User: The target is the FAD assembly factor SdhE from Spongiibacteraceae: MYTENEIKRIYWGCRRGMLELDLVMVPFFEQRFRQLAERDQQRFVRLLECEDTQLFQWFLGKEQPEDADLAAIVEAINAFSKGTAP

The starting nanobody is: QVQLVESGGGLVQAGGSLRLSCAASGRTSSLRGIAWFRQAPGKEREFVAAVVFSRYTAYADSVKGRFTISRDNAKNTVFLQMNSLKPEDTAVYYCAASTSIMGILSAEGVDYWGQGTQVTVSS

Where does it sit?

Expert: All structures and outcomes here are model predictions, not experimental findings. Numbering runs sequentially along each chain, without an antibody scheme.

The site is mostly helical. The binder's CDR3 residues I101, M102 and L105 cover a hydrophobic patch of target L19, L23, V24, F56, F59 and L60. CDR2 lies along target L23, V26, P27 and E30, while R32 in CDR1 hydrogen-bonds to the target backbone at F80 and K82.

User: What do the binder substitutions Y56W, T57Y and I101T do?

Expert: They bring a large predicted loss, with no reliable pose. In CDR2, Y56 packs against target V26 and P27 and hydrogen-bonds to E30, while T57 grazes target L23. Enlarging both while making I101 more polar may spoil the fit, but the effects cannot be separated.

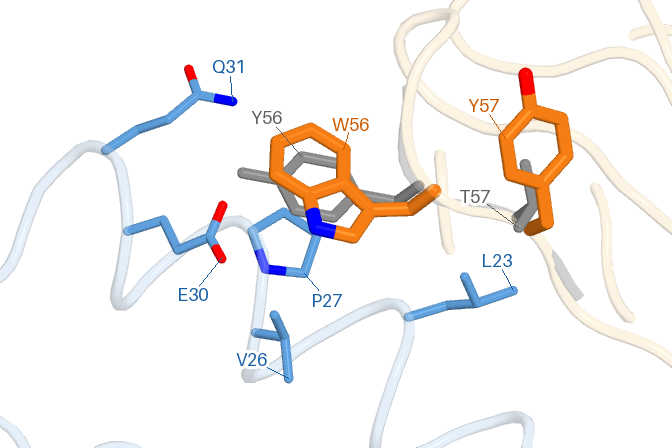
Y56W and T57Y near target L23, V26, P27 and E30, with old side chains gray, new ones orange and target residues blue. The close-ups each come from a single predicted structure, whose polar contacts are dashed; only those that persist from model to model count as bonds in the text.

User: And R27F with L105R?

Expert: This variant underperforms badly in silico and has no dependable pose. R27 in CDR1 only brushes target P86, whereas L105 rests on target L19, E20 and L23. A charge among those leucines seems the likelier cause.

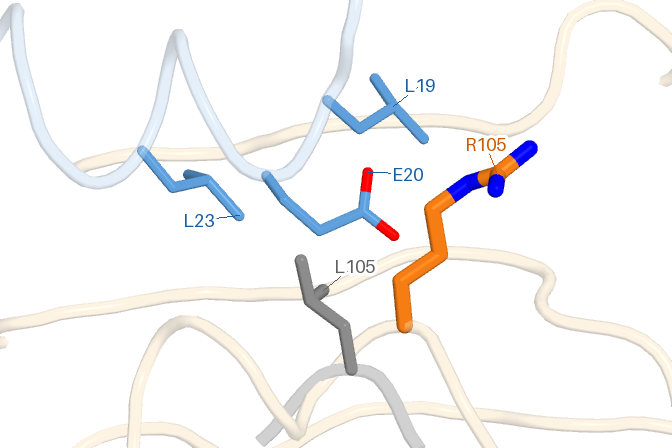
L105R beside target L19, E20 and L23.

User: What about L105D alone?

Expert: It is much less likely to bind, by the model, which cannot place it reliably. Aspartate presumably covers the target's leucines poorly and repels its E20.

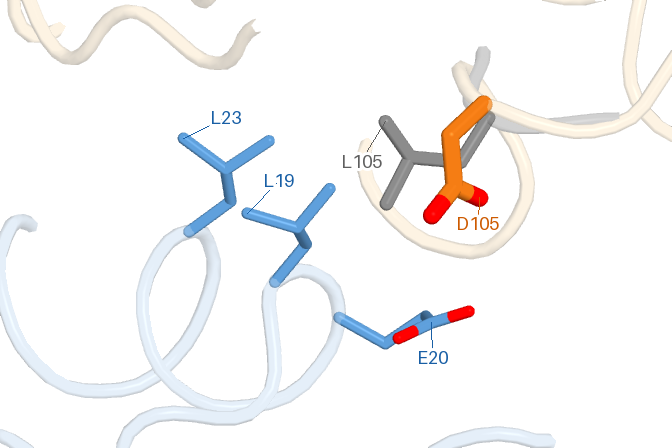
L105D laid onto the earlier pose, with target L19, E20 and L23.

User: How does S100N fare?

Expert: It outperforms the start in silico and becomes the best design so far. In CDR3, serine grazes target S81, and asparagine also reaches target K82. Such light contacts do not really explain the gain.

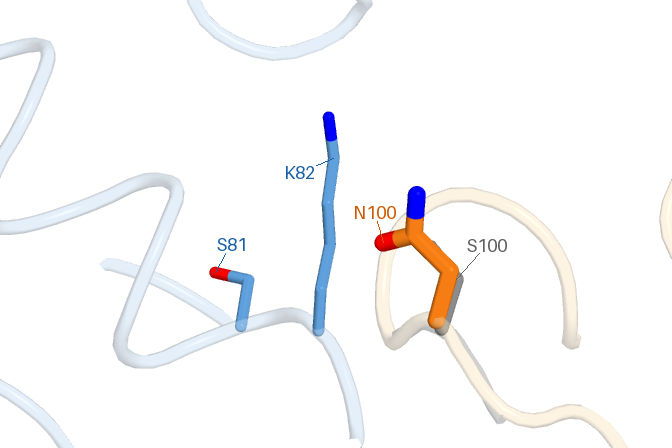
S100N beside target S81 and K82.

User: From there, R32Y with N100V?

Expert: The predicted effect is strongly negative, and no clear pose emerges. N100 is peripheral, but R32 hydrogen-bonds to the target backbone. Arginine suits the exposed carbonyls at a helix end, and tyrosine may be a poor replacement.

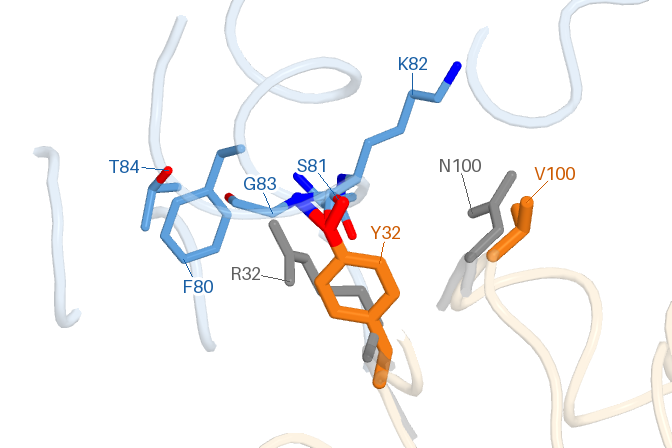
R32Y and N100V with target F80 through T84.

User: What happens with L105P?

Expert: It is predicted to bind far more weakly, with no settled pose. Proline is uncharged, but it is short and constrains the backbone. Together with the arginine and aspartate results, this suggests that covering target L19 and L23 takes leucine's hydrophobic reach.

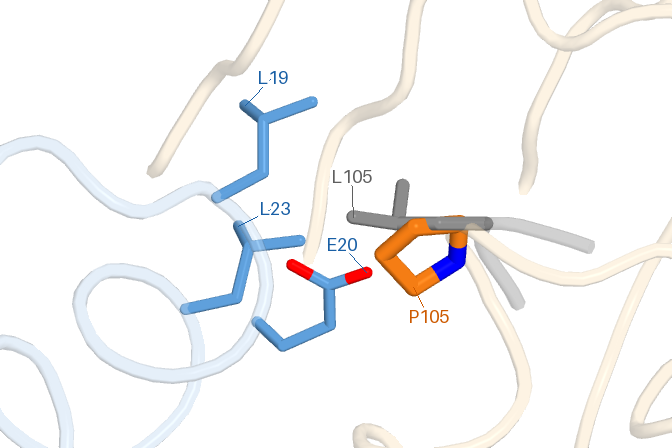
L105P near target L19, E20 and L23.

User: And Y56H, T57M and Y59L in CDR2?

Expert: The prediction is essentially unchanged, so they are not kept. Histidine packs less against target E30, but preserves the hydrogen bond to it and the contacts with target V26 and P27. Binder positions 57 and 59 still only skim target L23 and L19, respectively.

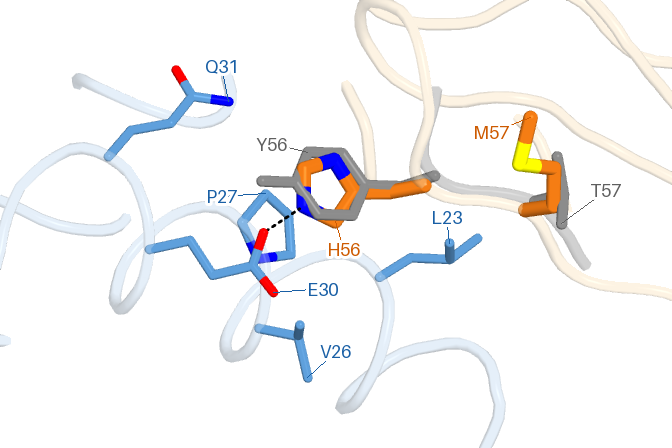
Y56H and T57M with target L23, V26, P27 and E30.

User: What of A58L, I101L and M102A?

Expert: A large predicted loss follows, without a trustworthy pose. M102 spans target E20, V24, F56, F59 and L60, which alanine is too short to do. Enlarging A58 in CDR2 might also crowd target L19 and L23, and I101L reshapes a side chain lying on target L23 and V24. None is isolated here.

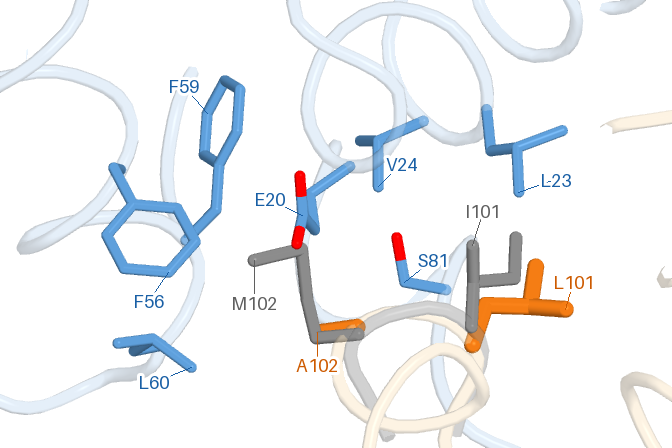
M102A and I101L laid onto the earlier pose, with target L23, V24, F56, F59 and L60.

User: How about F53L with A58G?

Expert: This variant is predicted to bind more tightly and becomes the best design so far, retaining S100N. In CDR2, leucine keeps phenylalanine's contacts with target P27 and F80, while glycine only grazes the target leucines that alanine rested on. Binder R32 and T99 lose hydrogen bonds to the backbone of target K82 and G83, respectively. Smaller side chains may let the loop settle, but the contacts show no clear reason for the gain.

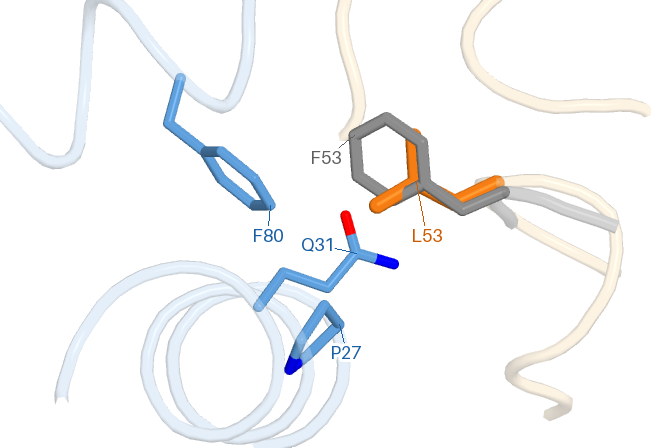
F53L with target P27, Q31 and F80.

User: Then N100V, S106G and A107P in CDR3?

Expert: The variant underperforms in silico. Valine lies against target K82 as asparagine does, and binder positions 106 and 107 make no lasting contact either way. Contacts appear elsewhere, including a salt bridge from binder R55 to target E30, so the loss is unexplained. Glycine and proline might alter the loop's shape.

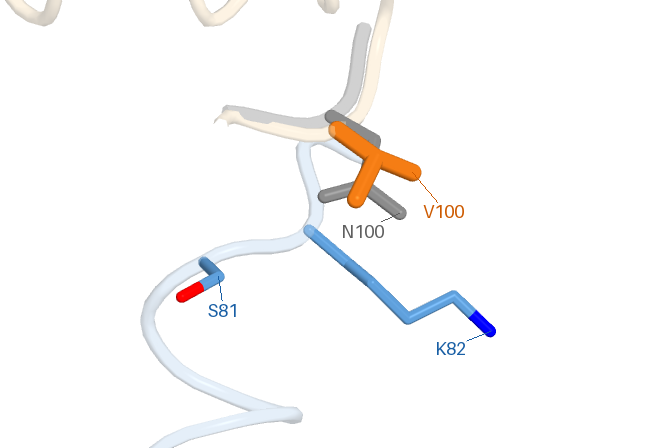
N100V beside target S81 and K82.

User: What do V52N and T57S do?

Expert: They make binding much less likely, by the model, and leave the pose uncertain. V52 in CDR2 sits against target L23, which T57 hardly reaches. A polar amide on that leucine is the more plausible problem.

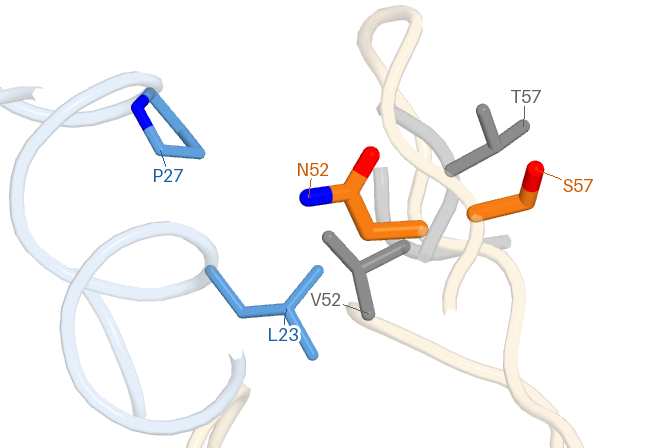
V52N and T57S near target L23 and P27.

User: And T99S?

Expert: The predicted effect is neutral, and threonine stays. T99 in CDR3 brushes target S81 and K82, whereas serine forms a backbone hydrogen bond with target G83. Binder R55 also regains its salt bridge, so extra polar contacts need not improve a design.

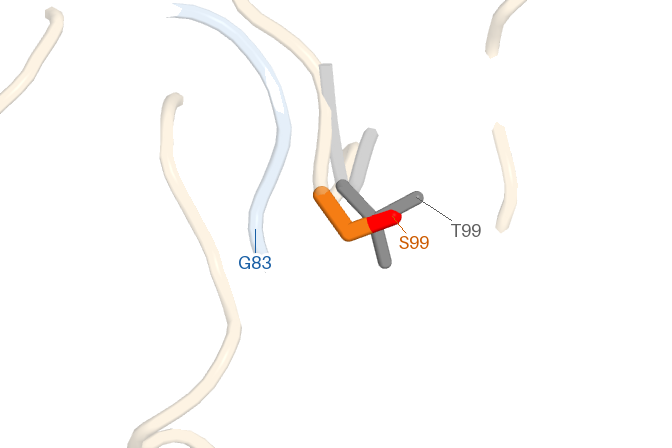
T99S beside target G83.

User: What about I101D?

Expert: The predicted loss is large, with no convincing pose. I101 packs against target L23 and S81 and makes a backbone hydrogen bond with the latter. Burying a carboxylate there probably costs too much in lost hydration.

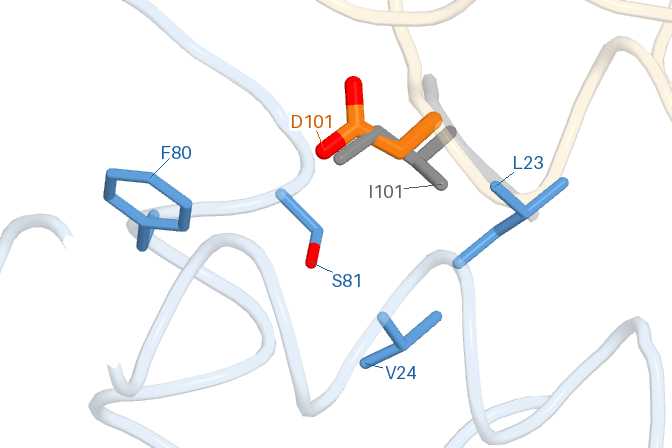
I101D among target L23, V24, F80 and S81.

User: And L53I, N100G and I101K together?

Expert: They underperform severely in silico, and the model finds no firm placement. Lysine puts a charge by target L23, as aspartate does. Isoleucine may also fit target P27 and F80 differently, and glycine removes the side chain touching target K82.

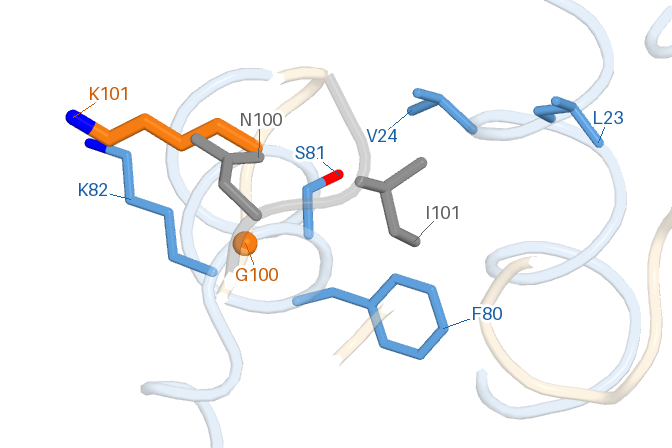
I101K and N100G laid onto the earlier pose, with target L23, V24, F80, S81 and K82.

User: How about L53Y, N100G and I101L?

Expert: Binding is predicted to be far weaker, again without a reliable pose. Leucine keeps binder position 101 hydrophobic, so charge is no explanation. Tyrosine might fit poorly against target P27 and F80, or glycine might loosen CDR3, but the cause is unresolved.

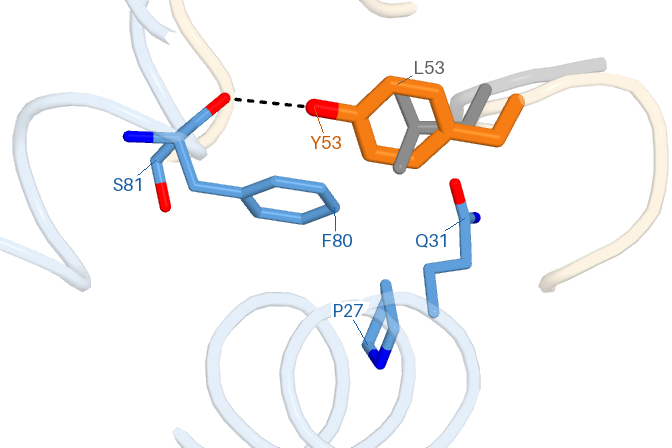
L53Y with target P27, Q31, F80 and S81.

User: What does Y56M do alone?

Expert: Its predicted effect is strongly negative. Methionine keeps contact with target V26 and P27 and adds D22 and L23, but loses the hydrogen bond to target E30. Histidine keeps that bond and is tolerated, so a compact ring that can donate a hydrogen bond appears to matter.

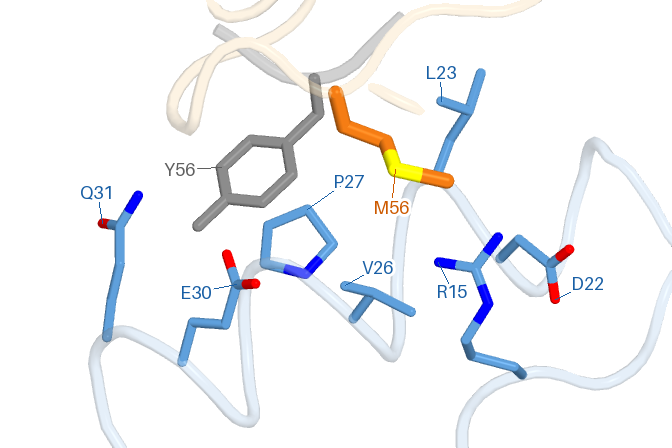
Y56M with target D22, L23, V26, P27 and E30.

User: And R32Y with I101L?

Expert: The pair is far less likely to bind, by the model. Tyrosine lies against target S81 and A85, giving up arginine's hydrogen bond to the target's F80 backbone. L101 touches target L23 and V24 but lacks the backbone bond to target S81, and binder M102 loses target V24 and F59. Weaker anchoring at the helix end may shift CDR3.

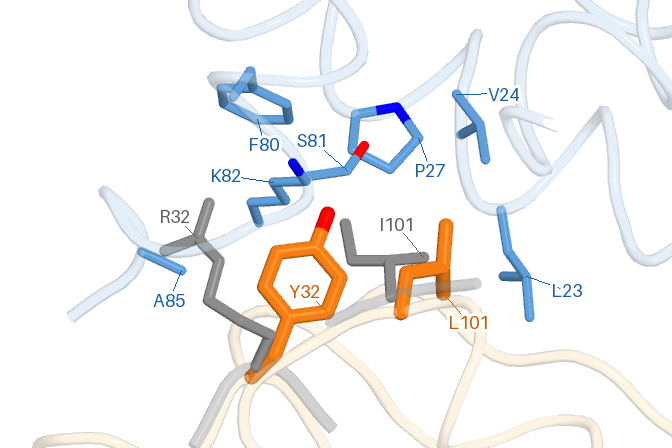
R32Y and I101L with target L23, V24, F80, S81 and A85.

User: What about G33A, I101L and V110I?

Expert: They give a predicted gain and are carried forward. L101 trades target L23 for V24 and F80 while keeping the backbone bond to target S81, and binder R55 regains its salt bridge. Binder positions 33 in CDR1 and 110 in CDR3 make no stable target contact before or after, but may support the loops. No single substitution earns the credit, though the earlier losses with I101L now seem to depend on its companions.

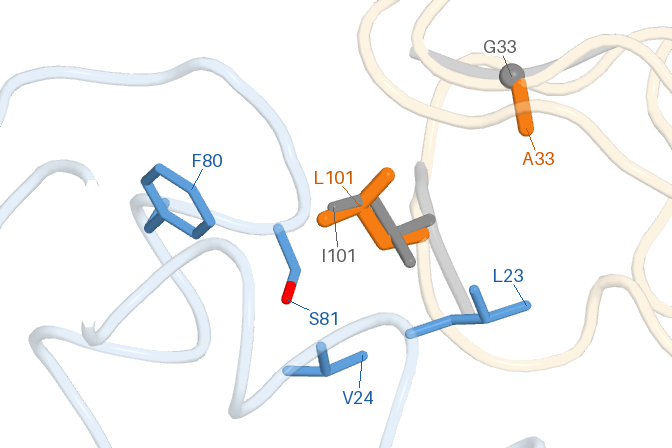
I101L and G33A with target L23, V24, F80 and S81.

User: Which design is best overall?

Expert: The one carrying G33A, F53L, A58G, S100N, I101L and V110I: QVQLVESGGGLVQAGGSLRLSCAASGRTSSLRAIAWFRQAPGKEREFVAAVVLSRYTGYADSVKGRFTISRDNAKNTVFLQMNSLKPEDTAVYYCAASTNLMGILSAEGIDYWGQGTQVTVSS

It far outperforms the start in silico, and its interface is confidently predicted.

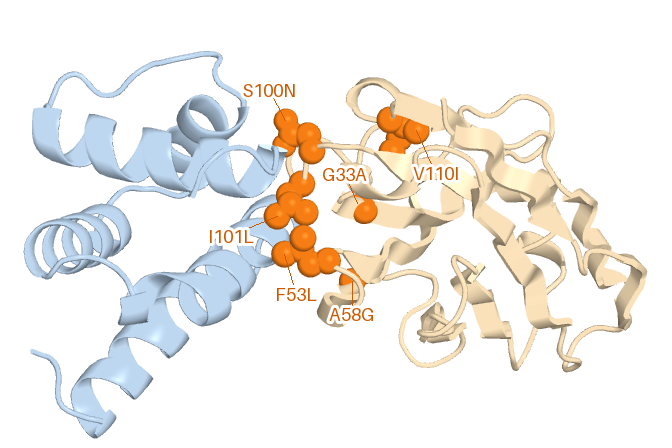
The final complex, with the target pale blue, the binder pale orange and side chains that differ from the start as orange spheres.

User: What does this target want from a binder?

Expert: The predictions favor a hydrophobic center. Binder M102 reaches target V24, F56, F59 and L60, leucine or isoleucine at 101 packs alongside it, and binder L105 covers target L19. In CDR2, V52 meets target L23, and leucine or phenylalanine at 53 meets target P27 and F80.

At the edges, they favor polar anchors: binder R32 and the backbone of 101 bonding to the target backbone around F80 and S81, and tyrosine or histidine at binder 56 bonding to target E30.

They disfavor charge at binder 101 or 105, proline at 105 and methionine at 56. Less certainly, since these come only in combinations, they also disfavor a polar residue at 52, a short one at 102 and tyrosine at 32.